Substitutions at the interface of a nanobody and its target

The target is an alpha-glucosidase N-terminal domain-containing protein, possibly just one domain of it, and the binder is a 122-residue nanobody.

Target sequence: MSLPLRITFENKDYTYSVLTRNIDKDTKEIKISLQGEELTLIQRSTKEWDCPEQTVGDNHGLIKAIGKNIALRYRL

Starting design: QVQLVESGGGVVQAGGSLRLSCAASGSIFRIDDAAWYRQAPGNVRRLVAAILGDDKTTNYEDSVRGRFTISRDNAENTVSLQMNSLKPEDTAIYYCNVDVEDSRTGKDYDSWGQGTQVTVSS

In silico complex, binder last:
Amino acid sequence: MSLPLRITFENKDYTYSVLTRNIDKDTKEIKISLQGEELTLIQRSTKEWDCPEQTVGDNHGLIKAIGKNIALRYRL
Amino acid sequence: QVQLVESGGGVVQAGGSLRLSCAASGSIFRIDDAAWYRQAPGNVRRLVAAILGDDKTTNYEDSVRGRFTISRDNAENTVSLQMNSLKPEDTAIYYCNVDVEDSRTGKDYDSWGQGTQVTVSS
Repeated sequence: MSLPLRITFENKDYTYSVLTRNIDKDTKEIKISLQGEELTLIQRSTKEWDCPEQTVGDNHGLIKAIGKNIALRYRL
Repeated sequence: QVQLVESGGGVVQAGGSLRLSCAASGSIFRIDDAAWYRQAPGNVRRLVAAILGDDKTTNYEDSVRGRFTISRDNAENTVSLQMNSLKPEDTAIYYCNVDVEDSRTGKDYDSWGQGTQVTVSS
């Protein structure tokens, strides 16, 4: 089971879960659950993750911040 | 070549406070994303707190949330970790990790401090 993680972005707290297991430096795709929606983060560069599946709202900034936070947490 | 100067570690009793500091040497280096990690004996180095260069994003390990505060001072090119209500389980070597930019070349570096010991006695 995934563990909930927290991030503060623009002075608001958000909770997300990392669904992908066994994340390491070779991982190129990471699935997360955010606000009830499953999203796939794709590595675009060493420190840049993006989500081509943006279907709800304008969450671009938050998603980029989550990607950086995952990279820091897993030391990617 | 950038060097990080870590300070503020030491021995403190449970319930006490310490403030760790991490400064990039030289005015040509600018700190972007920054984080503190810690490593207890026999364990892997784990993220404690992070503050991104966008000045909008912070994160804390659940065990320190509400007790630790990460901050940055862009004028002093320094990242700090204020540690309050310290517990024996916070005993570890603390490392700052920063992404720095050399303003003359534009090159980015992933730099680590050498580590500072924090010991919390019961």

Numbering runs sequentially along each chain, without an antibody scheme. Every structure, and every gain, loss or tie, is computed rather than measured.

The starting design lays CDR2 along a target strand and the loop after it, with binder T58 and K56 forming backbone hydrogen bonds to target T8 and E10. Binder L52, T57 and N59 also touch a target helix, while framework Y37 and L47 meet target L72, R73 and R75. Salt bridges join binder D33, K56, E61 and D99 to target K68, E10, R73 and K47, respectively. This design is our initial running best, and each candidate is made from the running best and compared with it.

We begin with T58H in CDR2, where the threonine bonds backbone to backbone with target T8. What is the expected effect on binding?

Prediction: Essentially none, and the running best stays. Histidine keeps the bond, which needs no particular side chain, and adds contact with T8 without evident benefit.

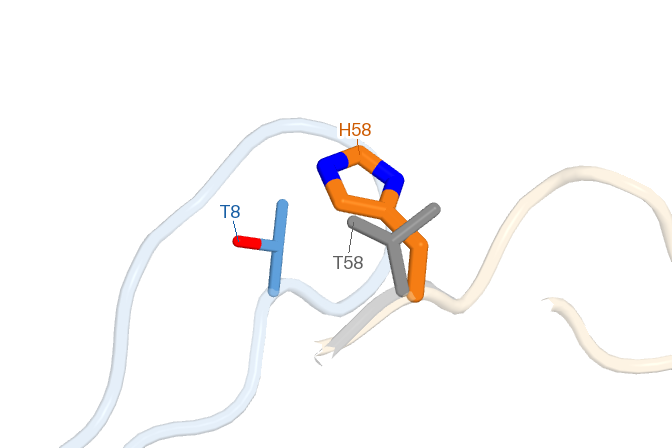
T58H beside target T8, with the old side chain gray, the new one orange and target residues blue. Throughout, dashed lines are the polar contacts of just the one model drawn; the text counts only contacts that most of the models share.

Next door, binder T57 rests against target I7 and A65, between strand and helix. Assume T57H is introduced. Is binding predicted to drop?

Prediction: Yes, sharply. The variant has no reliable docked position, so its contacts cannot be read. A polar ring may suit these nonpolar neighbors poorly.

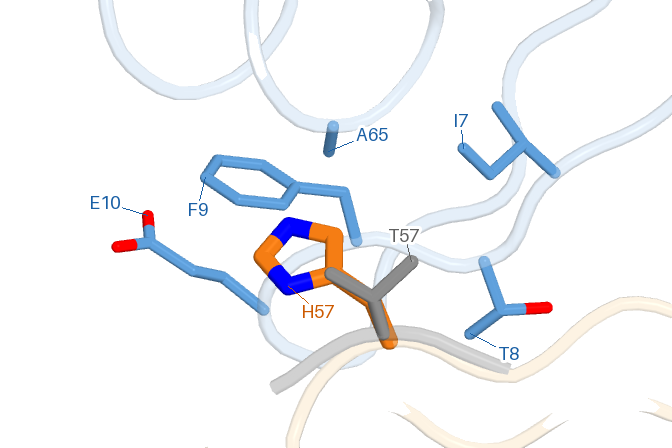
T57H overlaid on the earlier pose, near target I7, F9 and A65.

Now pair L52D with T57V, both in CDR2. The leucine lies against target A65 and K68, the threonine against I7 and A65. Is the pair deleterious?

Prediction: Yes, deleterious, and the placement becomes uncertain. Valine keeps threonine's shape, so suspicion falls on charging a nonpolar contact with aspartate, but neither is tested alone.

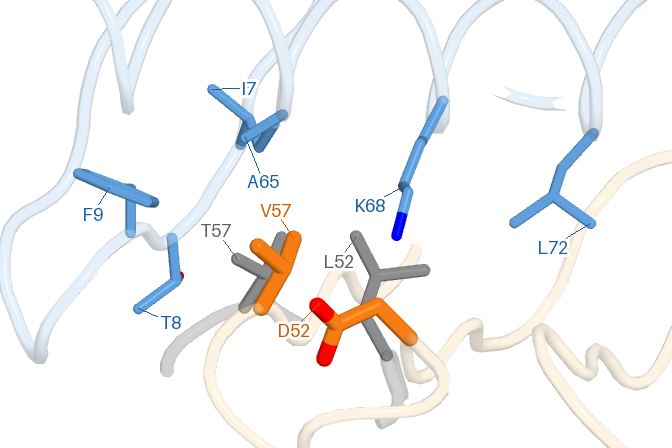
L52D and T57V near target I7, A65, K68 and L72.

Consider D33Q, A50V and L52A. D33 in CDR1 pairs with target K68, A50 in CDR2 grazes target L72, and L52 leans on the helix. Does the binder bind better?

Prediction: No, much worse, with no dependable pose. Shortening the leucine may leave a gap, though the removed charge and added valine could also matter.

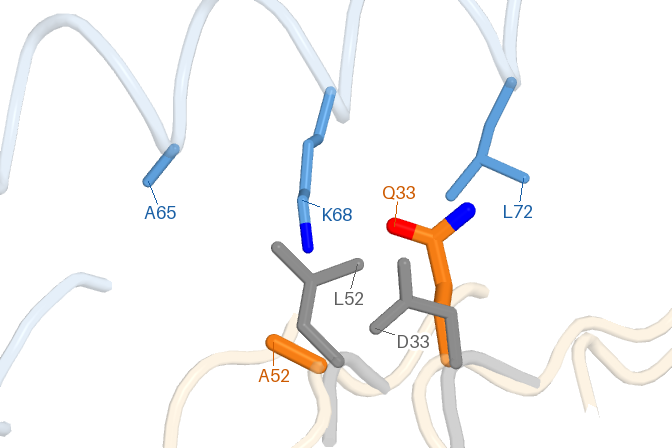
L52A and D33Q overlaid on the earlier pose, near target A65, K68 and L72.

A35L and L52Y enlarge a CDR1 alanine that just reaches target L72 and the leucine against A65 and K68. How would engagement change?

Prediction: It weakens greatly, and the binder's position is unresolved. Added bulk facing the helix may hold the surfaces apart.

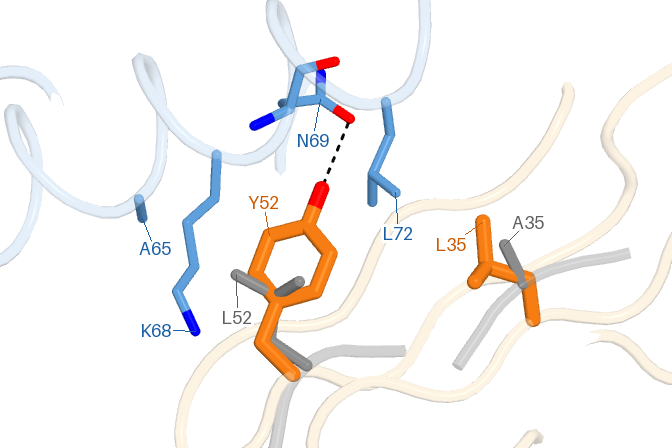
A35L and L52Y near target A65, K68, N69 and L72.

K56E reverses a CDR2 charge. The lysine touches target F9 and E10, making both a backbone bond and a salt bridge with E10. What effect should we expect?

Prediction: Diminished binding, without a trustworthy pose. Repulsion between the new glutamate and E10 is a likely cause.

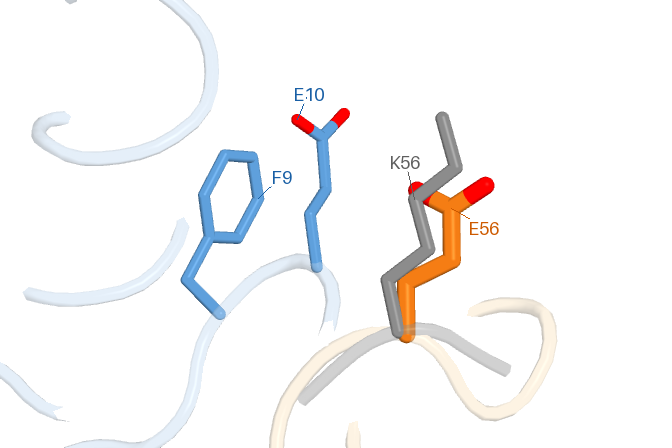
K56E beside target F9 and E10.

Suppose we make D54L and K56R in CDR2, where the aspartate brushes target F9 and the lysine pairs with E10. Is binding predicted to fall?

Prediction: Yes, steeply, and no clear docking emerges. Arginine keeps the positive charge, so that charge alone appears insufficient. Its different shape or the leucine's effect on the loop could be responsible.

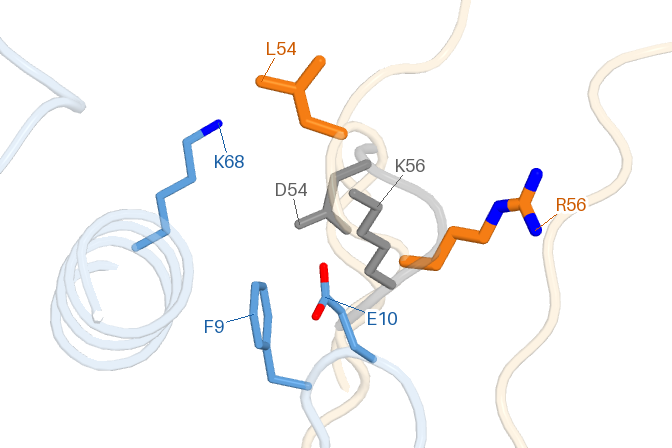
D54L and K56R overlaid on the earlier pose, near target F9, E10 and K68.

L52Y with T57W puts aromatic rings at two positions that touch target A65, with K68 beside the first and I7 beside the second. Is this harmful?

Prediction: Yes, severely, leaving the arrangement in doubt. Two rings may compete for the same space, and tryptophan's own effect cannot be separated out.

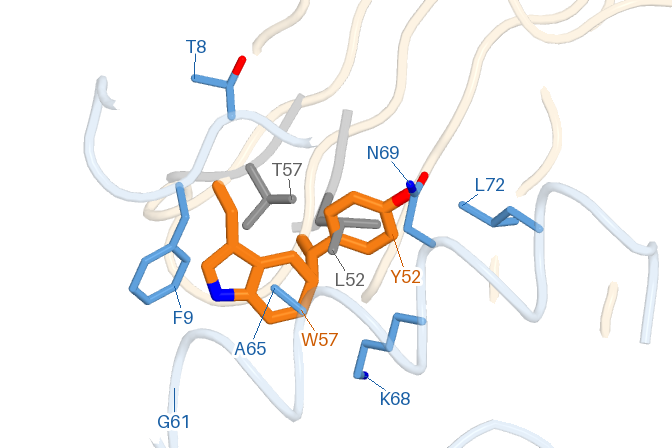
L52Y and T57W near target F9, A65, K68, N69 and L72.

K56N and T58A shorten the two residues whose backbones bond to target E10 and T8. Is binding better with them?

Prediction: No, far worse, and there is no settled pose. Backbone bonds remain chemically possible, but losing lysine's contacts and threonine's preference for an extended chain may loosen the pairing.

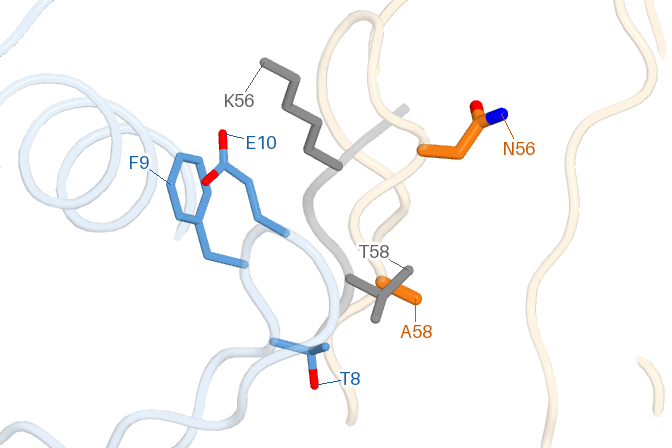
K56N and T58A overlaid on the earlier pose, near target T8, F9 and E10.

Take A35W, A50Y and K56I together. Both alanines lightly touch target L72, and the lysine meets F9 and E10. What happens to engagement?

Prediction: It weakens markedly, with no credible placement. Large rings may crowd L72, while isoleucine offers E10 no polar side chain.

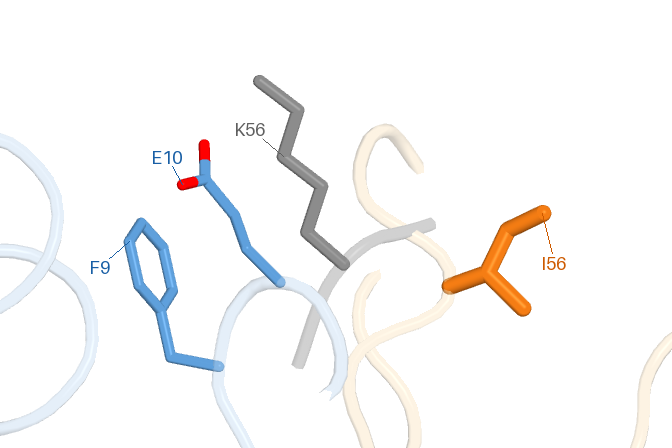
K56I overlaid on the earlier pose, beside target F9 and E10.

Next come D54A, T57D and D99N. D54 skims target F9, T57 contacts I7 and A65, and D99 in CDR3 pairs with target K47. What is expected for binding?

Prediction: A large decrease, with the docking undetermined. A charge beside I7 and A65 could be costly, although the two removed charges confound that reading.

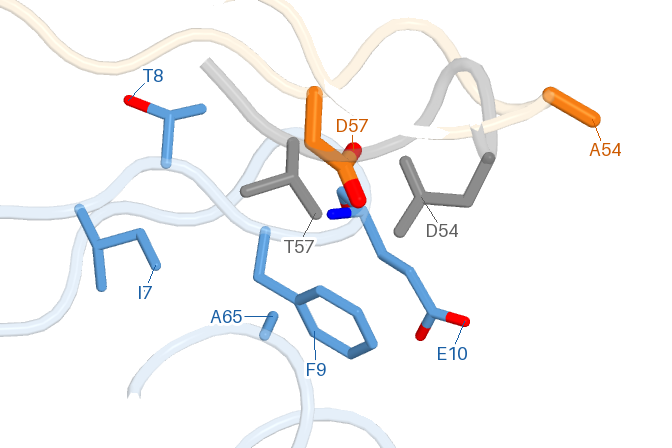
T57D and D54A overlaid on the earlier pose, near target I7, F9 and A65.

F29S in CDR1 and D108S in CDR3 replace residues with no lasting target contact. Would binding drop?

Prediction: No, it stays about level, and the running best is unchanged. Neither serine makes a steady contact either, which fits the tie.

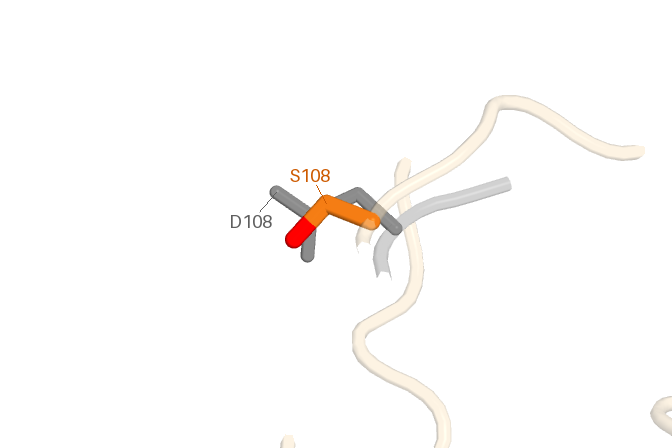
D108S, with no target residue close enough to be drawn.

T57Y returns us to the threonine against target I7 and A65. Is this substitution deleterious?

Prediction: Yes, strongly, and the pose is unreliable. As with histidine, the ring may be hard to accommodate as this design sits, though no contacts confirm it.

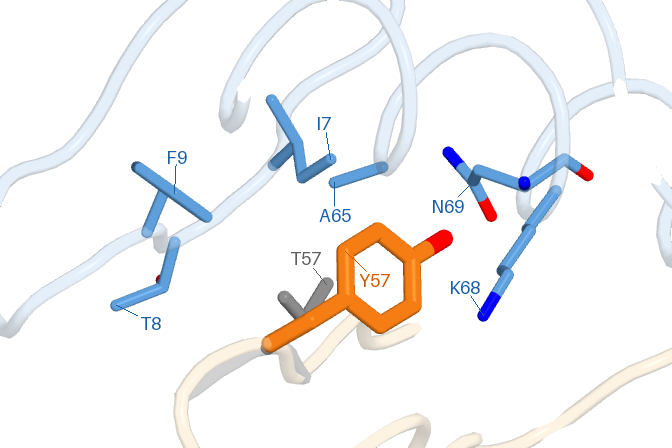
T57Y near target I7, F9, A65, K68 and N69.

Now combine F29S, T58H and D108S. Only the threonine has a steady contact, its backbone bond to target T8. Does the binder bind better?

Prediction: Yes, better, and all three enter the new running best. H58 keeps the bond and lies against T8, while binder N59 gains contact with target I7 and a hydrogen bond to the R6 backbone. CDR2 may sit more snugly along the strand, but the contacts do not explain why two neutral changes help together.

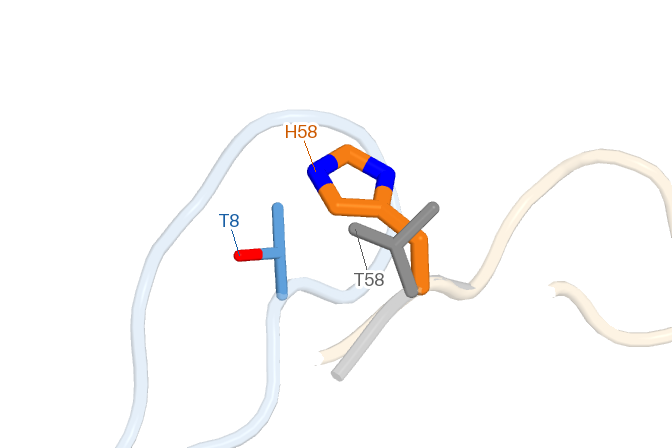
T58H beside target T8.

On this design, try L52V, K56E and N59T in CDR2. L52 touches target A65 and K68, K56 meets F9 and pairs with E10, and N59 bonds to the R6 backbone while touching I7 and N69. How does engagement change?

Prediction: It weakens. V52 reaches only K68, T59 keeps R6 and N69 but loses I7, and binder T57 leaves A65. E56 retains the backbone bond and gains a hydrogen bond to target N11, but gives up F9 and the salt bridge. Thinner packing and adjacent negative charges probably outweigh that gain.

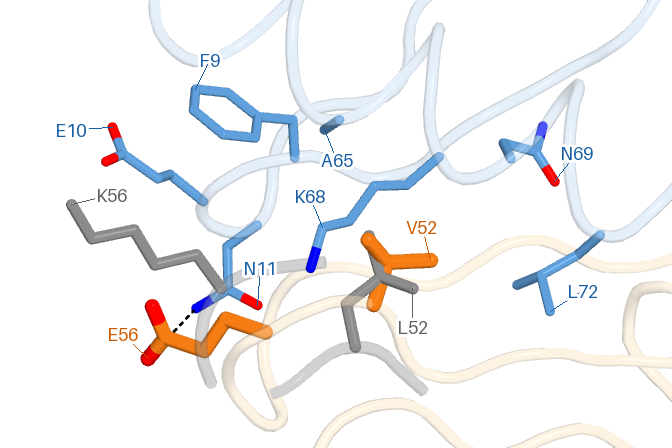
K56E and L52V near target E10, N11, A65 and K68.

N59S alone shortens that same asparagine, which spans target R6, I7 and N69. What effect do we expect?

Prediction: Enhanced binding, so S59 joins the running best. Serine gives up the R6 bond, keeps I7 and hydrogen-bonds to N69. A small polar group may fit more comfortably between strand and helix.

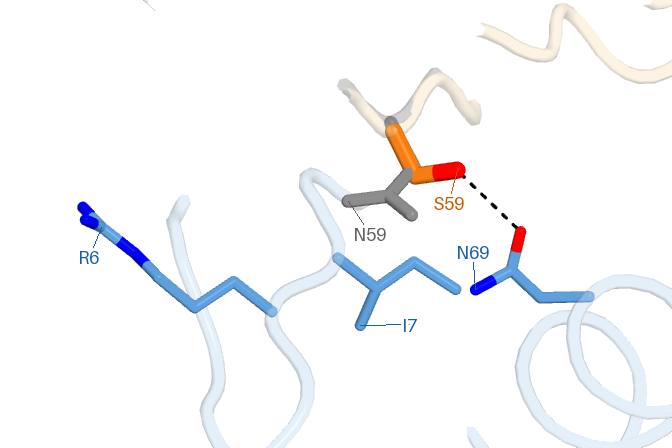
N59S among target R6, I7 and N69.

Assume D33L and E101Y are added. D33 forms the salt bridge with target K68, and E101 in CDR3 has no consistent contact. Is binding predicted to drop?

Prediction: No, it rises, and both join the running best. L33 only grazes target K47 and K68, and Y101 makes no steady contact. Binder L52 trades A65 for I7 and N69, while K56 loses F9 and its salt bridge but gains a backbone bond to N11. This reseating of CDR2 may explain the gain, which cannot be assigned to either substitution.

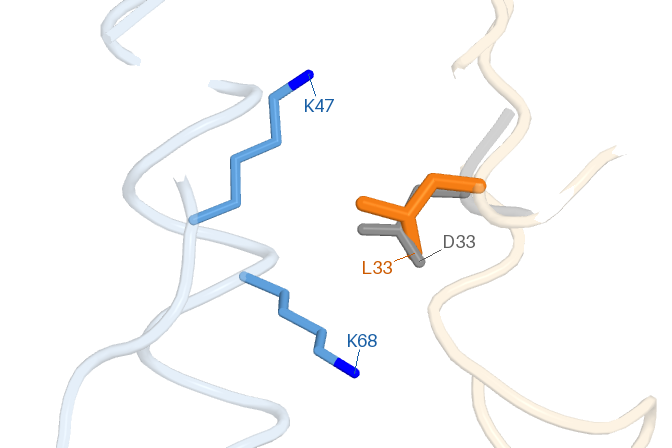
D33L near target K47 and K68.

Consider L52D with D110V. The leucine now nestles against target I7, K68 and N69, and D110 in CDR3 forms a salt bridge with target K47. Is the pair detrimental?

Prediction: Yes, heavily, and no convincing pose remains. Burying a charge near I7 and removing K47's partner are both plausible costs.

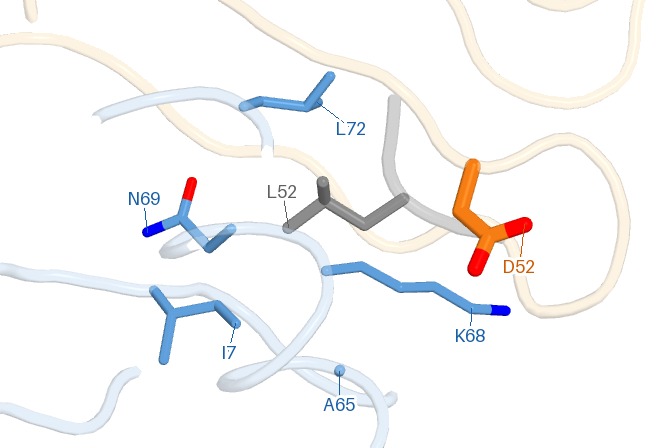
L52D overlaid on the earlier pose, near target I7, K68 and N69.

T57W replaces a threonine that now touches target F9 and hydrogen-bonds to the E10 backbone. Does the binder bind better with it?

Prediction: No, about the same, so the running best stands. Tryptophan spreads across target I7, F9, A65, K68 and N69. Binder L33 gains L72, K56 regains F9 and H58 adds a hydrogen bond to T8, but L52 loses I7, K68 and N69. The ring seems to take over the leucine's job, with little net gain.

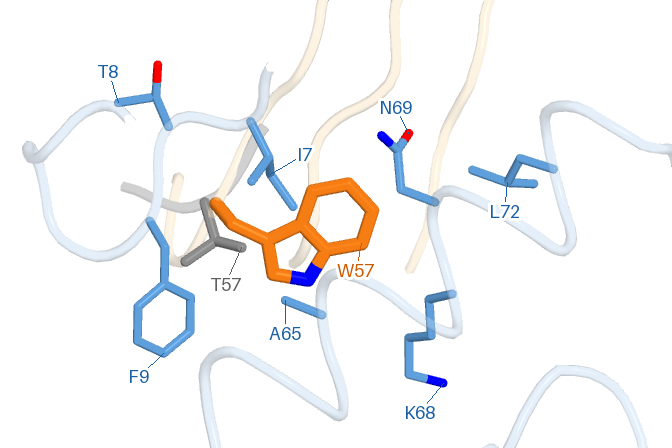
T57W near target I7, F9, A65, K68 and N69.

The overall best carries F29S, D33L, T58H, N59S, E101Y and D108S. It is predicted to bind far better than the starting design, with moderate confidence in the modelled interface.

Final design: QVQLVESGGGVVQAGGSLRLSCAASGSISRIDLAAWYRQAPGNVRRLVAAILGDDKTHSYEDSVRGRFTISRDNAENTVSLQMNSLKPEDTAIYYCNVDVYDSRTGKSYDSWGQGTQVTVSS

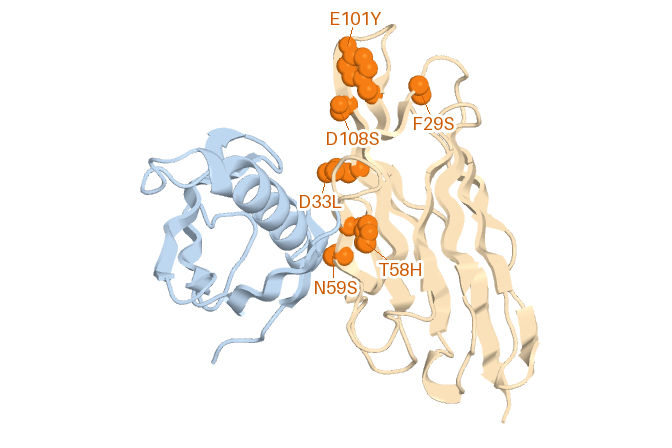
The final complex, with the target pale blue, the binder pale orange and the changed side chains as orange spheres.

What does this target want? The predictions favor a CDR2 whose backbone pairs with target T8, E10 and N11, with lysine at binder position 56 and, in combination with the serines at 29 and 108, histidine at 58. Between strand and helix, they favor leucine at 52 against target I7, K68 and N69, and a small serine at 59 bonding to N69. Threonine suffices at 57, where tryptophan merely ties in the improved design.

Around this core, framework Y37 and L47 cover target L72, R73 and R75, and binder D62, R65 and D110 form salt bridges with target R6, D13 and K47, although none of these is tested alone. The original salt bridges to K68 and E10 appear dispensable.

The predictions disfavor glutamate at 56 and, in the starting design, histidine or tyrosine at 57. Every candidate that replaces L52, enlarges A35 or A50, or puts aspartate at 57 also fares worse, always alongside other substitutions, so those are best avoided without being individually to blame.